# Editing a nanobody against a LytTr domain

The target was a LytTr DNA-binding domain-containing protein from Bacillaceae.

Target sequence: MPVPYEEVMFLEAHNRKTWVQSERGTGTHKFTLSEVEFHLPEEMFLRCHRSYIINVNYIVEIQPDSHSTFLLVMKDGTKIPVSQTYASQFRRILSF

Starting nanobody, numbered sequentially along the chain: QVQLVESGGGLVQAGGSLRLSCAASGRTSRILTMGWFRQAPGKERDIVAAINWNLGFLYYADSVKGRFTISRDNAKNTVYLQMNSLKPEDTAVYYCNAKVKGPGPGEEYDSWGQGTQVTVSS

This is the structural model for those sequences.
Amino acid sequence: MPVPYEEVMFLEAHNRKTWVQSERGTGTHKFTLSEVEFHLPEEMFLRCHRSYIINVNYIVEIQPDSHSTFLLVMKDGTKIPVSQTYASQFRRILSF
Amino acid sequence: QVQLVESGGGLVQAGGSLRLSCAASGRTSRILTMGWFRQAPGKERDIVAAINWNLGFLYYADSVKGRFTISRDNAKNTVYLQMNSLKPEDTAVYYCNAKVKGPGPGEEYDSWGQGTQVTVSS
């Protein structure tokens, strides 16, 4: 089923599949995260981990995790890590 | 330019509460994030809390999580910091901060208020 971008909360690479978590439920996508990333609106979606792309509109809170990483609290309560590789860019882009 | 004016600081006993306010004026349409930093004597200025202006997400330092609440009045360009269960360790000058979009691509700058003293007595 097609899901509008604005309803997608995040994408997860797991078990060699790309899972799409949305307001309408859980689906799969046939492309890898790296492939999907090229097609996602850049102002709405941000890669934060090798296994996660998140929709910035669904972040409720950002928490410090370890000294240089973060944990994102999403609207559904899911906590998603921002890994060290992405942390400084993530902070810069989201201005915090 | 964005101008920031803080208010609400003062002296309070440990366990007490204070509410800080920060009013933004000027080119407020360029504001990306507003928040609060604090600086105790001899220490660096540390982030306390922030709210993203357009997306609405919050950030809290670990030391204040669960005790402090940042909020926004959408009808005014005003941000609040409700500080509950205050500890002597919270004693500092509290500064309002705005991260503001600059004129060039990807440019941003900080705007700062004058600071307001919060003193928590034991």

Every structure and binding outcome here was computed rather than measured.

## Asn52→Arg + Leu55→Ile + Tyr59→Gln

We begin in the nanobody's CDR2. Asn52 hydrogen-bonded to the backbone of target Leu94, Leu55 rested on target Val56, and Tyr59 covered target Ile62, Pro64, Phe70 and Phe96.

Predicted binding was sharply reduced relative to the starting design, which remained the incumbent, our best so far. No reliable pose emerged. Polar glutamine may have suited that greasy patch poorly, but any of the edits could have been responsible.

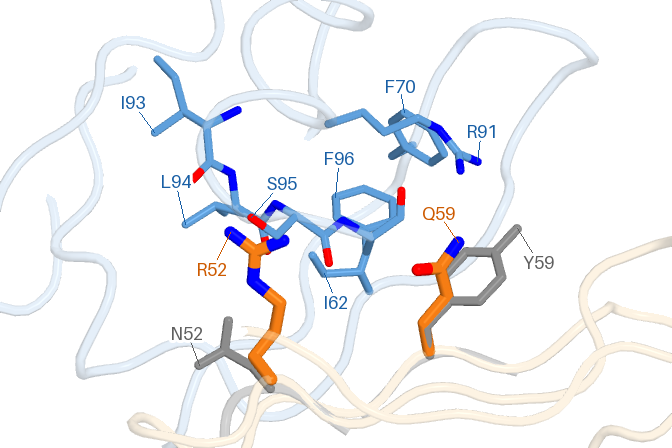
Tyr59→Gln and Asn52→Arg overlaid on the earlier pose near target Ile62, Leu94 and Phe96, with old side chains gray, new ones orange and target residues blue. Throughout, dashed lines are the polar contacts of just the one model drawn; a bond that most other predictions lack is treated as absent in the text.

## Leu55→Met + Phe57→Leu + Lys99→Thr

Beside Leu55 and its contact with target Val56, Phe57 lay against target Ile59, Val60, Ile62, Leu94 and Phe96. In CDR3, Lys99 leaned on target Ser95 and Phe96.

This step greatly reduced predicted binding and was dropped. The complex could not be placed with confidence, perhaps because three packing side chains changed shape together.

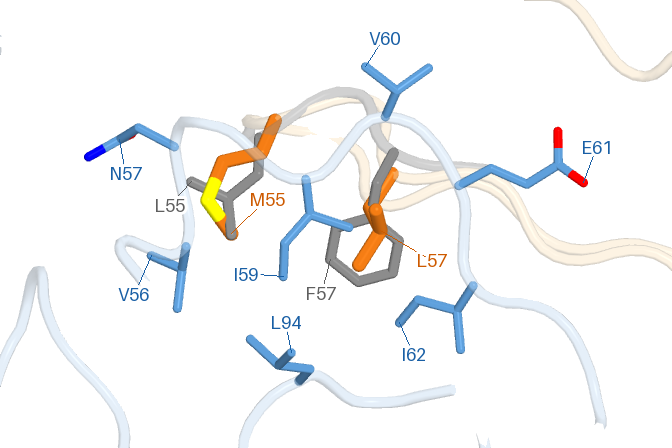
Phe57→Leu and Leu55→Met overlaid on the earlier pose near target Val56, Ile59 and Ile62.

## Phe57→Thr + Tyr59→Phe + Glu108→Gly

Here both CDR2 aromatics on the target's hydrophobic patch changed, along with CDR3's Glu108, which hydrogen-bonded to target Ser95.

Predicted binding was essentially unchanged, so the incumbent stayed. Thr57 hydrogen-bonded to the backbone of target Ile59 and touched Ile59, Glu61 and Ile62. Phe59 kept tyrosine's partners except target Phe70, Gly108 made no lasting contact, and nanobody Tyr60 now met target Glu61. The new contacts plausibly offset the losses.

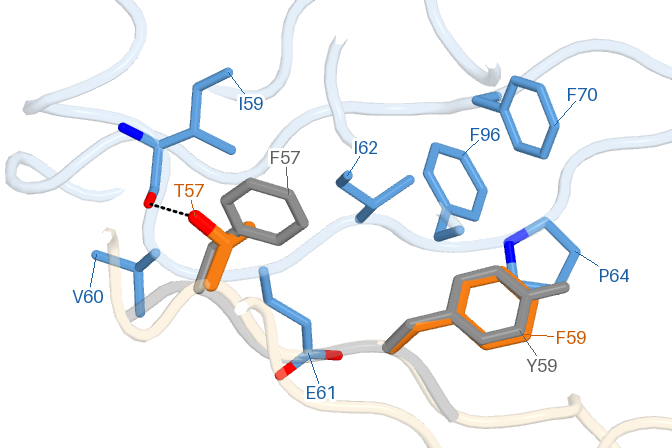
Phe57→Thr and Tyr59→Phe beside target Ile59, Ile62, Pro64 and Phe96.

## Asn52→His

This lone edit replaced the amide that bonded to the backbone of target Leu94.

Predicted binding improved, and the His52 design became the incumbent. Yet histidine only grazed target Leu94, and nanobody Thr33 stopped packing against target Ser95. The contacts did not explain the gain.

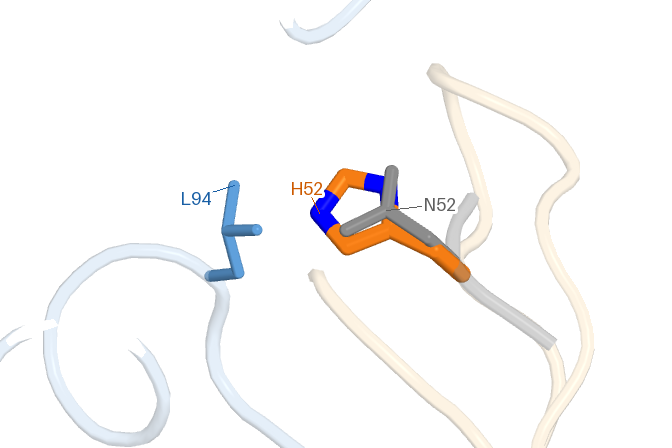
Asn52→His beside target Leu94.

## Arg30→Thr

Arg30, in CDR1, had no persistent contact with the target.

The edit left predicted binding about the same and was not kept. Threonine made no lasting contact either, suggesting that the interface depended little on this side chain.

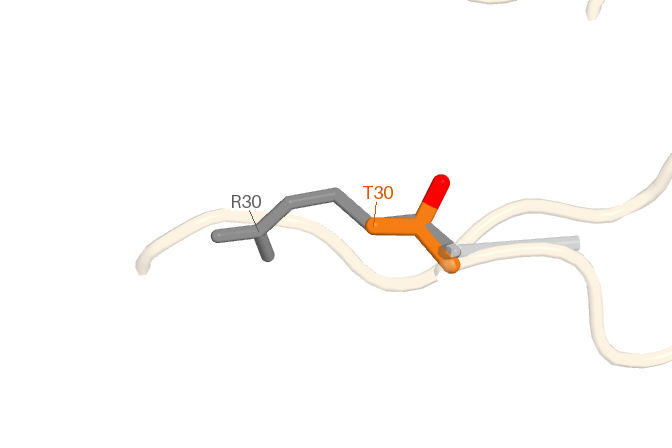
Arg30→Thr, with no target residue close enough to draw.

## Glu107→Asp

Glu107, in CDR3, had no regular partner on the target.

Predicted binding held level, and the incumbent stood. Aspartate kept the charge on a shorter side chain and likewise found no partner.

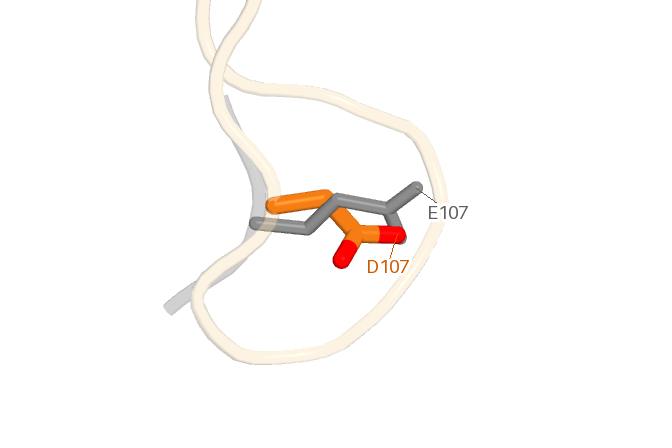
Glu107→Asp, with no target residue within drawing range.

## His52→Val

Back in CDR2, His52 was only brushing target Leu94.

With valine, predicted binding was severely reduced, so histidine stayed. There was no trustworthy pose. A light contact evidently did not make a position free to change; a branched, nonpolar side chain may have disturbed the loop.

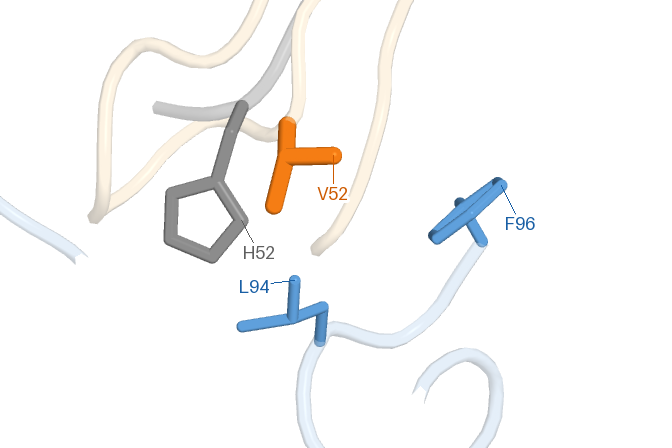
His52→Val near target Leu94 and Phe96.

## Leu55→Ile + Leu58→Pro + Lys99→Arg

Leu55 touched target Val56, and Lys99 touched target Ser95 and Phe96. Leu58 paired its backbone with those of target Val60 and Ile62, on a strand.

A large reduction in predicted binding ruled this set out, and no dependable pose formed. Proline lacks the backbone NH used in strand pairing, making it a natural suspect, although it was not tested alone.

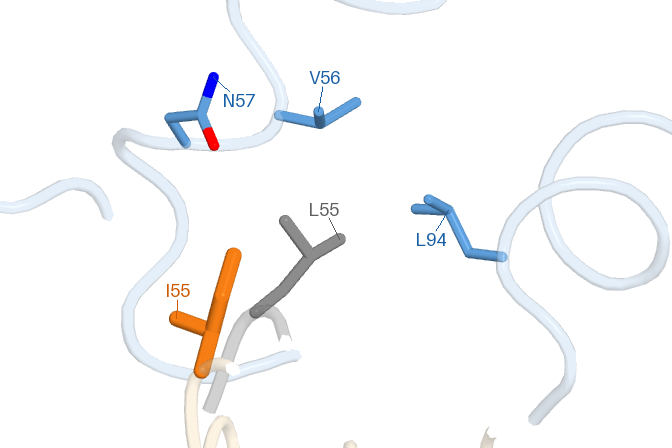
Leu55→Ile overlaid on the earlier pose near target Val56, Asn57 and Leu94.

## Thr33→Gln + Phe57→Gly + Tyr59→Trp

CDR1's Thr33 hydrogen-bonded to the backbone of target Ser95. Phe57 and Tyr59 shared the hydrophobic surface around target Ile62 and Phe96.

Predicted binding was heavily reduced, and the incumbent survived. The variant had no convincing pose. Glycine may have left a hollow while tryptophan crowded the neighboring surface, and glutamine may have been too long for threonine's bond.

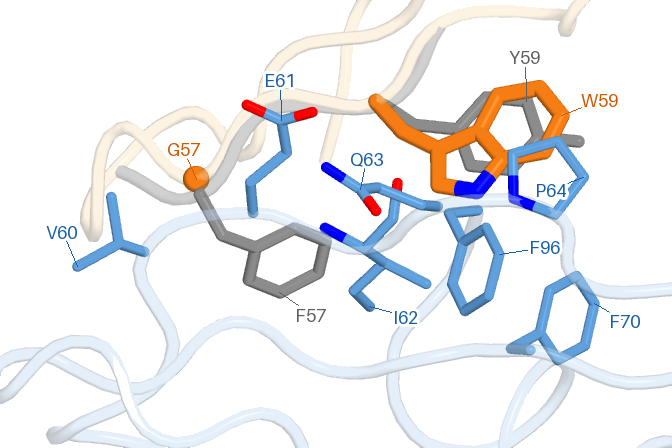
Tyr59→Trp and Phe57→Gly overlaid on the earlier pose near target Ile62, Pro64 and Phe96.

## Thr33→Arg + Leu58→Asp + Tyr59→Lys

Thr33 bonded to target Ser95, Leu58 paired with the target strand, and Tyr59 covered the patch around target Pro64 and Phe70.

These edits were discarded, with predicted binding far reduced and the placement uncertain. Three charges beside a largely nonpolar site were probably costly to bury, and aspartate also tends to disfavor strands.

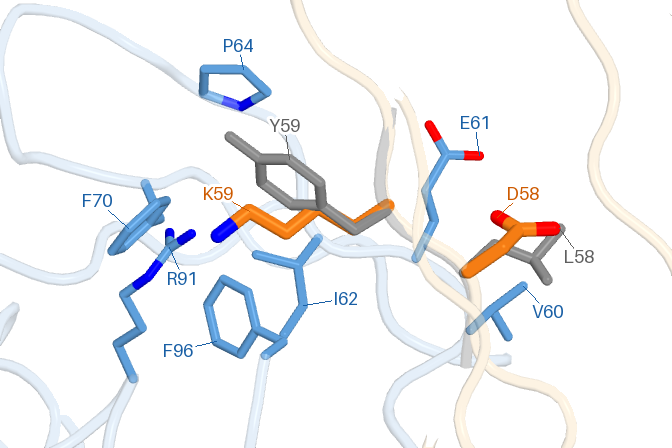
Tyr59→Lys and Leu58→Asp overlaid on the earlier pose near target Val60, Ile62 and Phe70.

## His52→Leu

Once again, the only residue edited was the histidine skimming target Leu94.

Leucine reduced predicted binding drastically and was rejected. As with valine, no credible pose appeared. Asparagine and histidine both carry flat, polar groups, so that shape and chemistry may have mattered more here than hydrophobicity.

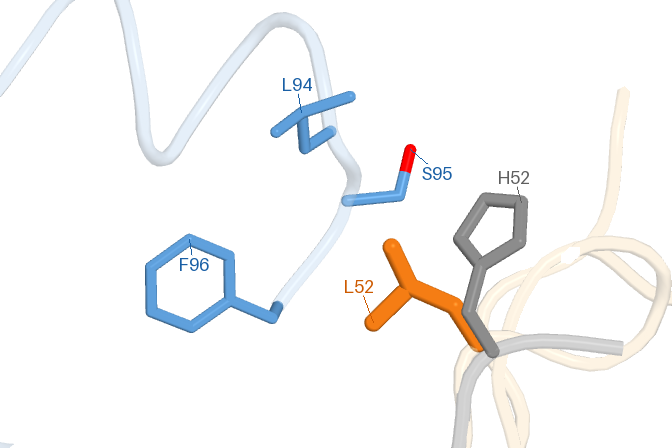
His52→Leu overlaid on the earlier pose near target Leu94, Ser95 and Phe96.

## Leu55→Ile + Leu58→Trp + Tyr59→Phe

These CDR2 residues supplied, respectively, the contact with target Val56, the strand pairing, and the cover over target Ile62, Pro64, Phe70 and Phe96.

Predicted binding fell steeply, leaving the incumbent in place. The pose was unresolved. Because Phe59 had been tolerated in another combination, suspicion fell more on bulky Trp58 or on Ile55, which branches close to the backbone.

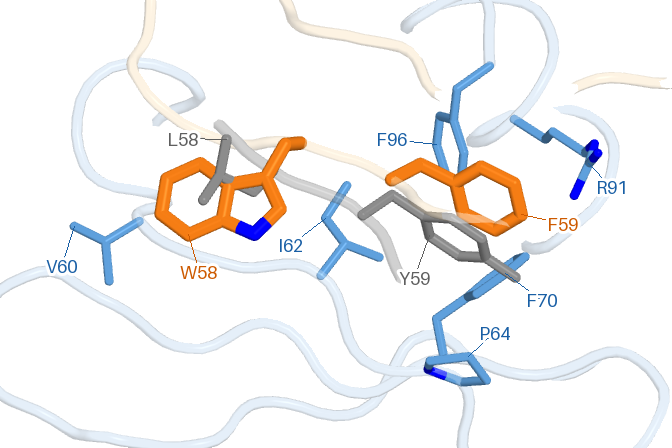
Leu58→Trp and Tyr59→Phe near target Val60, Ile62, Pro64 and Phe70.

## Phe57→Ile + Tyr59→Leu + Lys99→Asn

Phe57 and Tyr59 together reached across the target from Ile59 and Leu94 to Pro64 and Phe70, while Lys99 lay on target Ser95 and Phe96.

Predicted binding was reduced, though less drastically, and the edits were set aside. Ile57 touched target Ile59, Glu61, Ile62 and Phe96 but lost Leu94. Leu59 retained only target Ile62 and Phe96, and Asn99 scarcely reached target Ser95. Nanobody Thr33 gained packing on target Ser95 and Phe96, as did nanobody Ala50 on Phe96, but this apparently did not repay the thinner coverage.

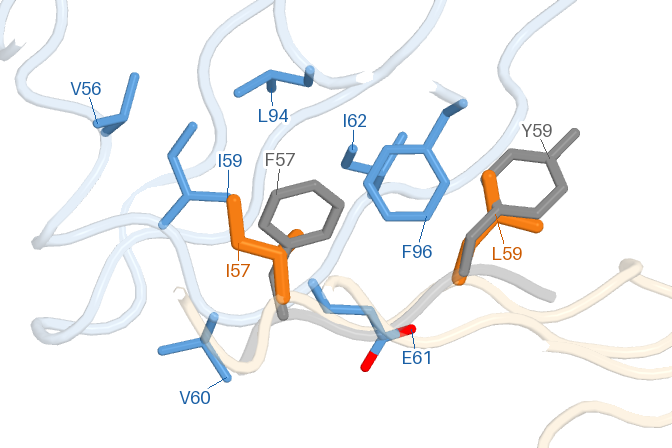
Phe57→Ile and Tyr59→Leu beside target Ile59, Ile62, Leu94 and Phe96.

## Leu32→Ile + Asn54→Lys + Glu107→Asp

Leu32, in CDR1, rested against target Ser95. Neither Asn54 in CDR2 nor Glu107 in CDR3 held a steady contact.

The combination improved predicted binding, and all three edits joined His52 in the new incumbent. Ile32 only grazed target Ser95, while Lys54 and Asp107 had no lasting partners, so the contacts offered no explanation. Asp107 alone had been neutral, which hinted at the other two edits or a joint effect.

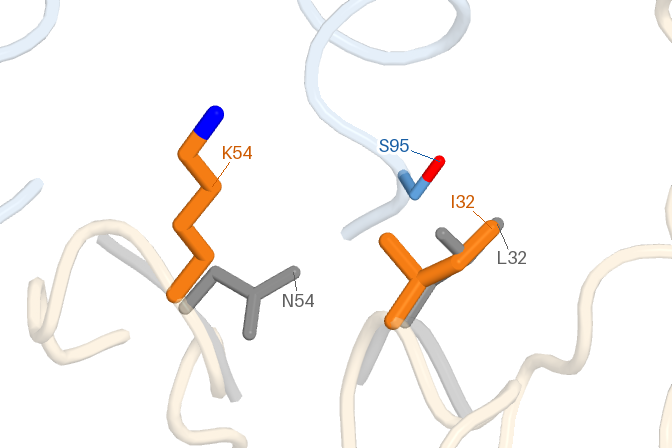
Leu32→Ile and Asn54→Lys, with target Ser95.

## His52→Ser + Lys54→Asn + Asp107→Glu

His52 still just touched target Leu94. Lys54 and Asp107, neither in steady contact, reverted to their starting identities.

Predicted binding was greatly reduced, so the incumbent was retained. No pose could be trusted. Asn54 and Glu107 had been tolerated earlier, which pointed toward serine: although polar, it may have been too small for position 52.

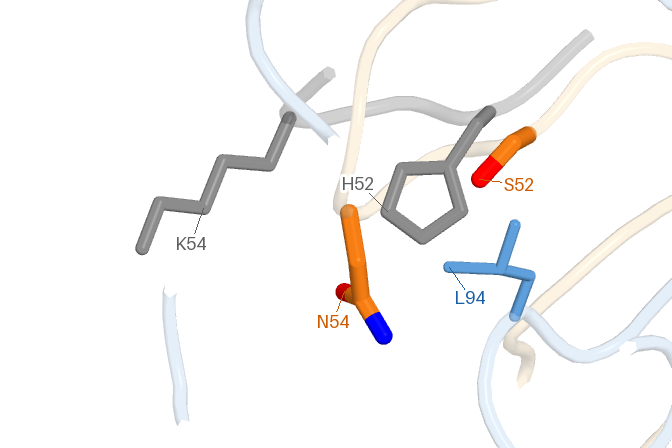
His52→Ser and Lys54→Asn, with target Leu94.

## His52→Leu + Leu55→Ile + Phe57→Tyr

His52 skimmed target Leu94, Leu55 now touched target Val56 and Asn57, and Phe57 sat among target Ile59, Val60, Ile62, Leu94 and Phe96.

The step reduced predicted binding by a wide margin and was not adopted. It yielded no secure pose. Leu52 alone had already done comparable damage, so we learned little about the other two edits.

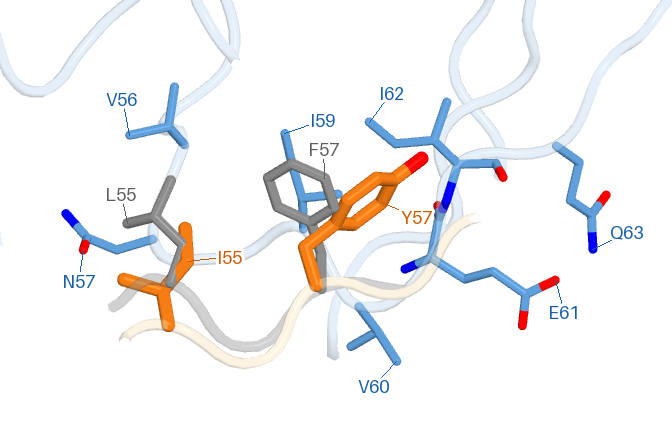
Phe57→Tyr and Leu55→Ile overlaid on the earlier pose near target Val56, Ile59 and Ile62.

## What this target wants from a binder

The best design carried Leu32→Ile + Asn52→His + Asn54→Lys + Glu107→Asp. Its predicted binding was greatly improved over the start, with a moderately confident interface.

Final sequence: QVQLVESGGGLVQAGGSLRLSCAASGRTSRIITMGWFRQAPGKERDIVAAIHWKLGFLYYADSVKGRFTISRDNAKNTVYLQMNSLKPEDTAVYYCNAKVKGPGPGDEYDSWGQGTQVTVSS

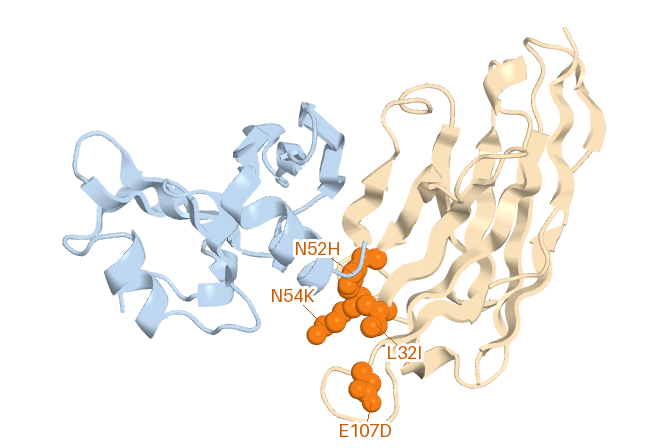
The final complex, with the target pale blue, the nanobody pale orange and side chains differing from the start as orange spheres.

The predictions favored keeping the CDR2 core. Leu58 paired backbones with target Val60 and Ile62, while Phe57 and Tyr59 covered the hydrophobic patch around target Ile62 and Phe96. An aromatic ring seemed to suit position 59, although tryptophan was not supported, and position 57 tolerated threonine in one combination that added a backbone bond. Leu55 packed against target Val56 and Asn57; every variant replacing it did poorly, though always alongside other edits. Thr33 and Glu108 hydrogen-bonded to target Ser95, with Lys99 packed alongside, but Glu108 appeared replaceable.

Around that core, the predictions favored histidine at 52 and the combination of Ile32, Lys54 and Asp107. They argued most clearly against valine or leucine at 52. More tentatively, they discouraged proline, aspartate or tryptophan at 58, glutamine or lysine at 59, and long side chains at 33.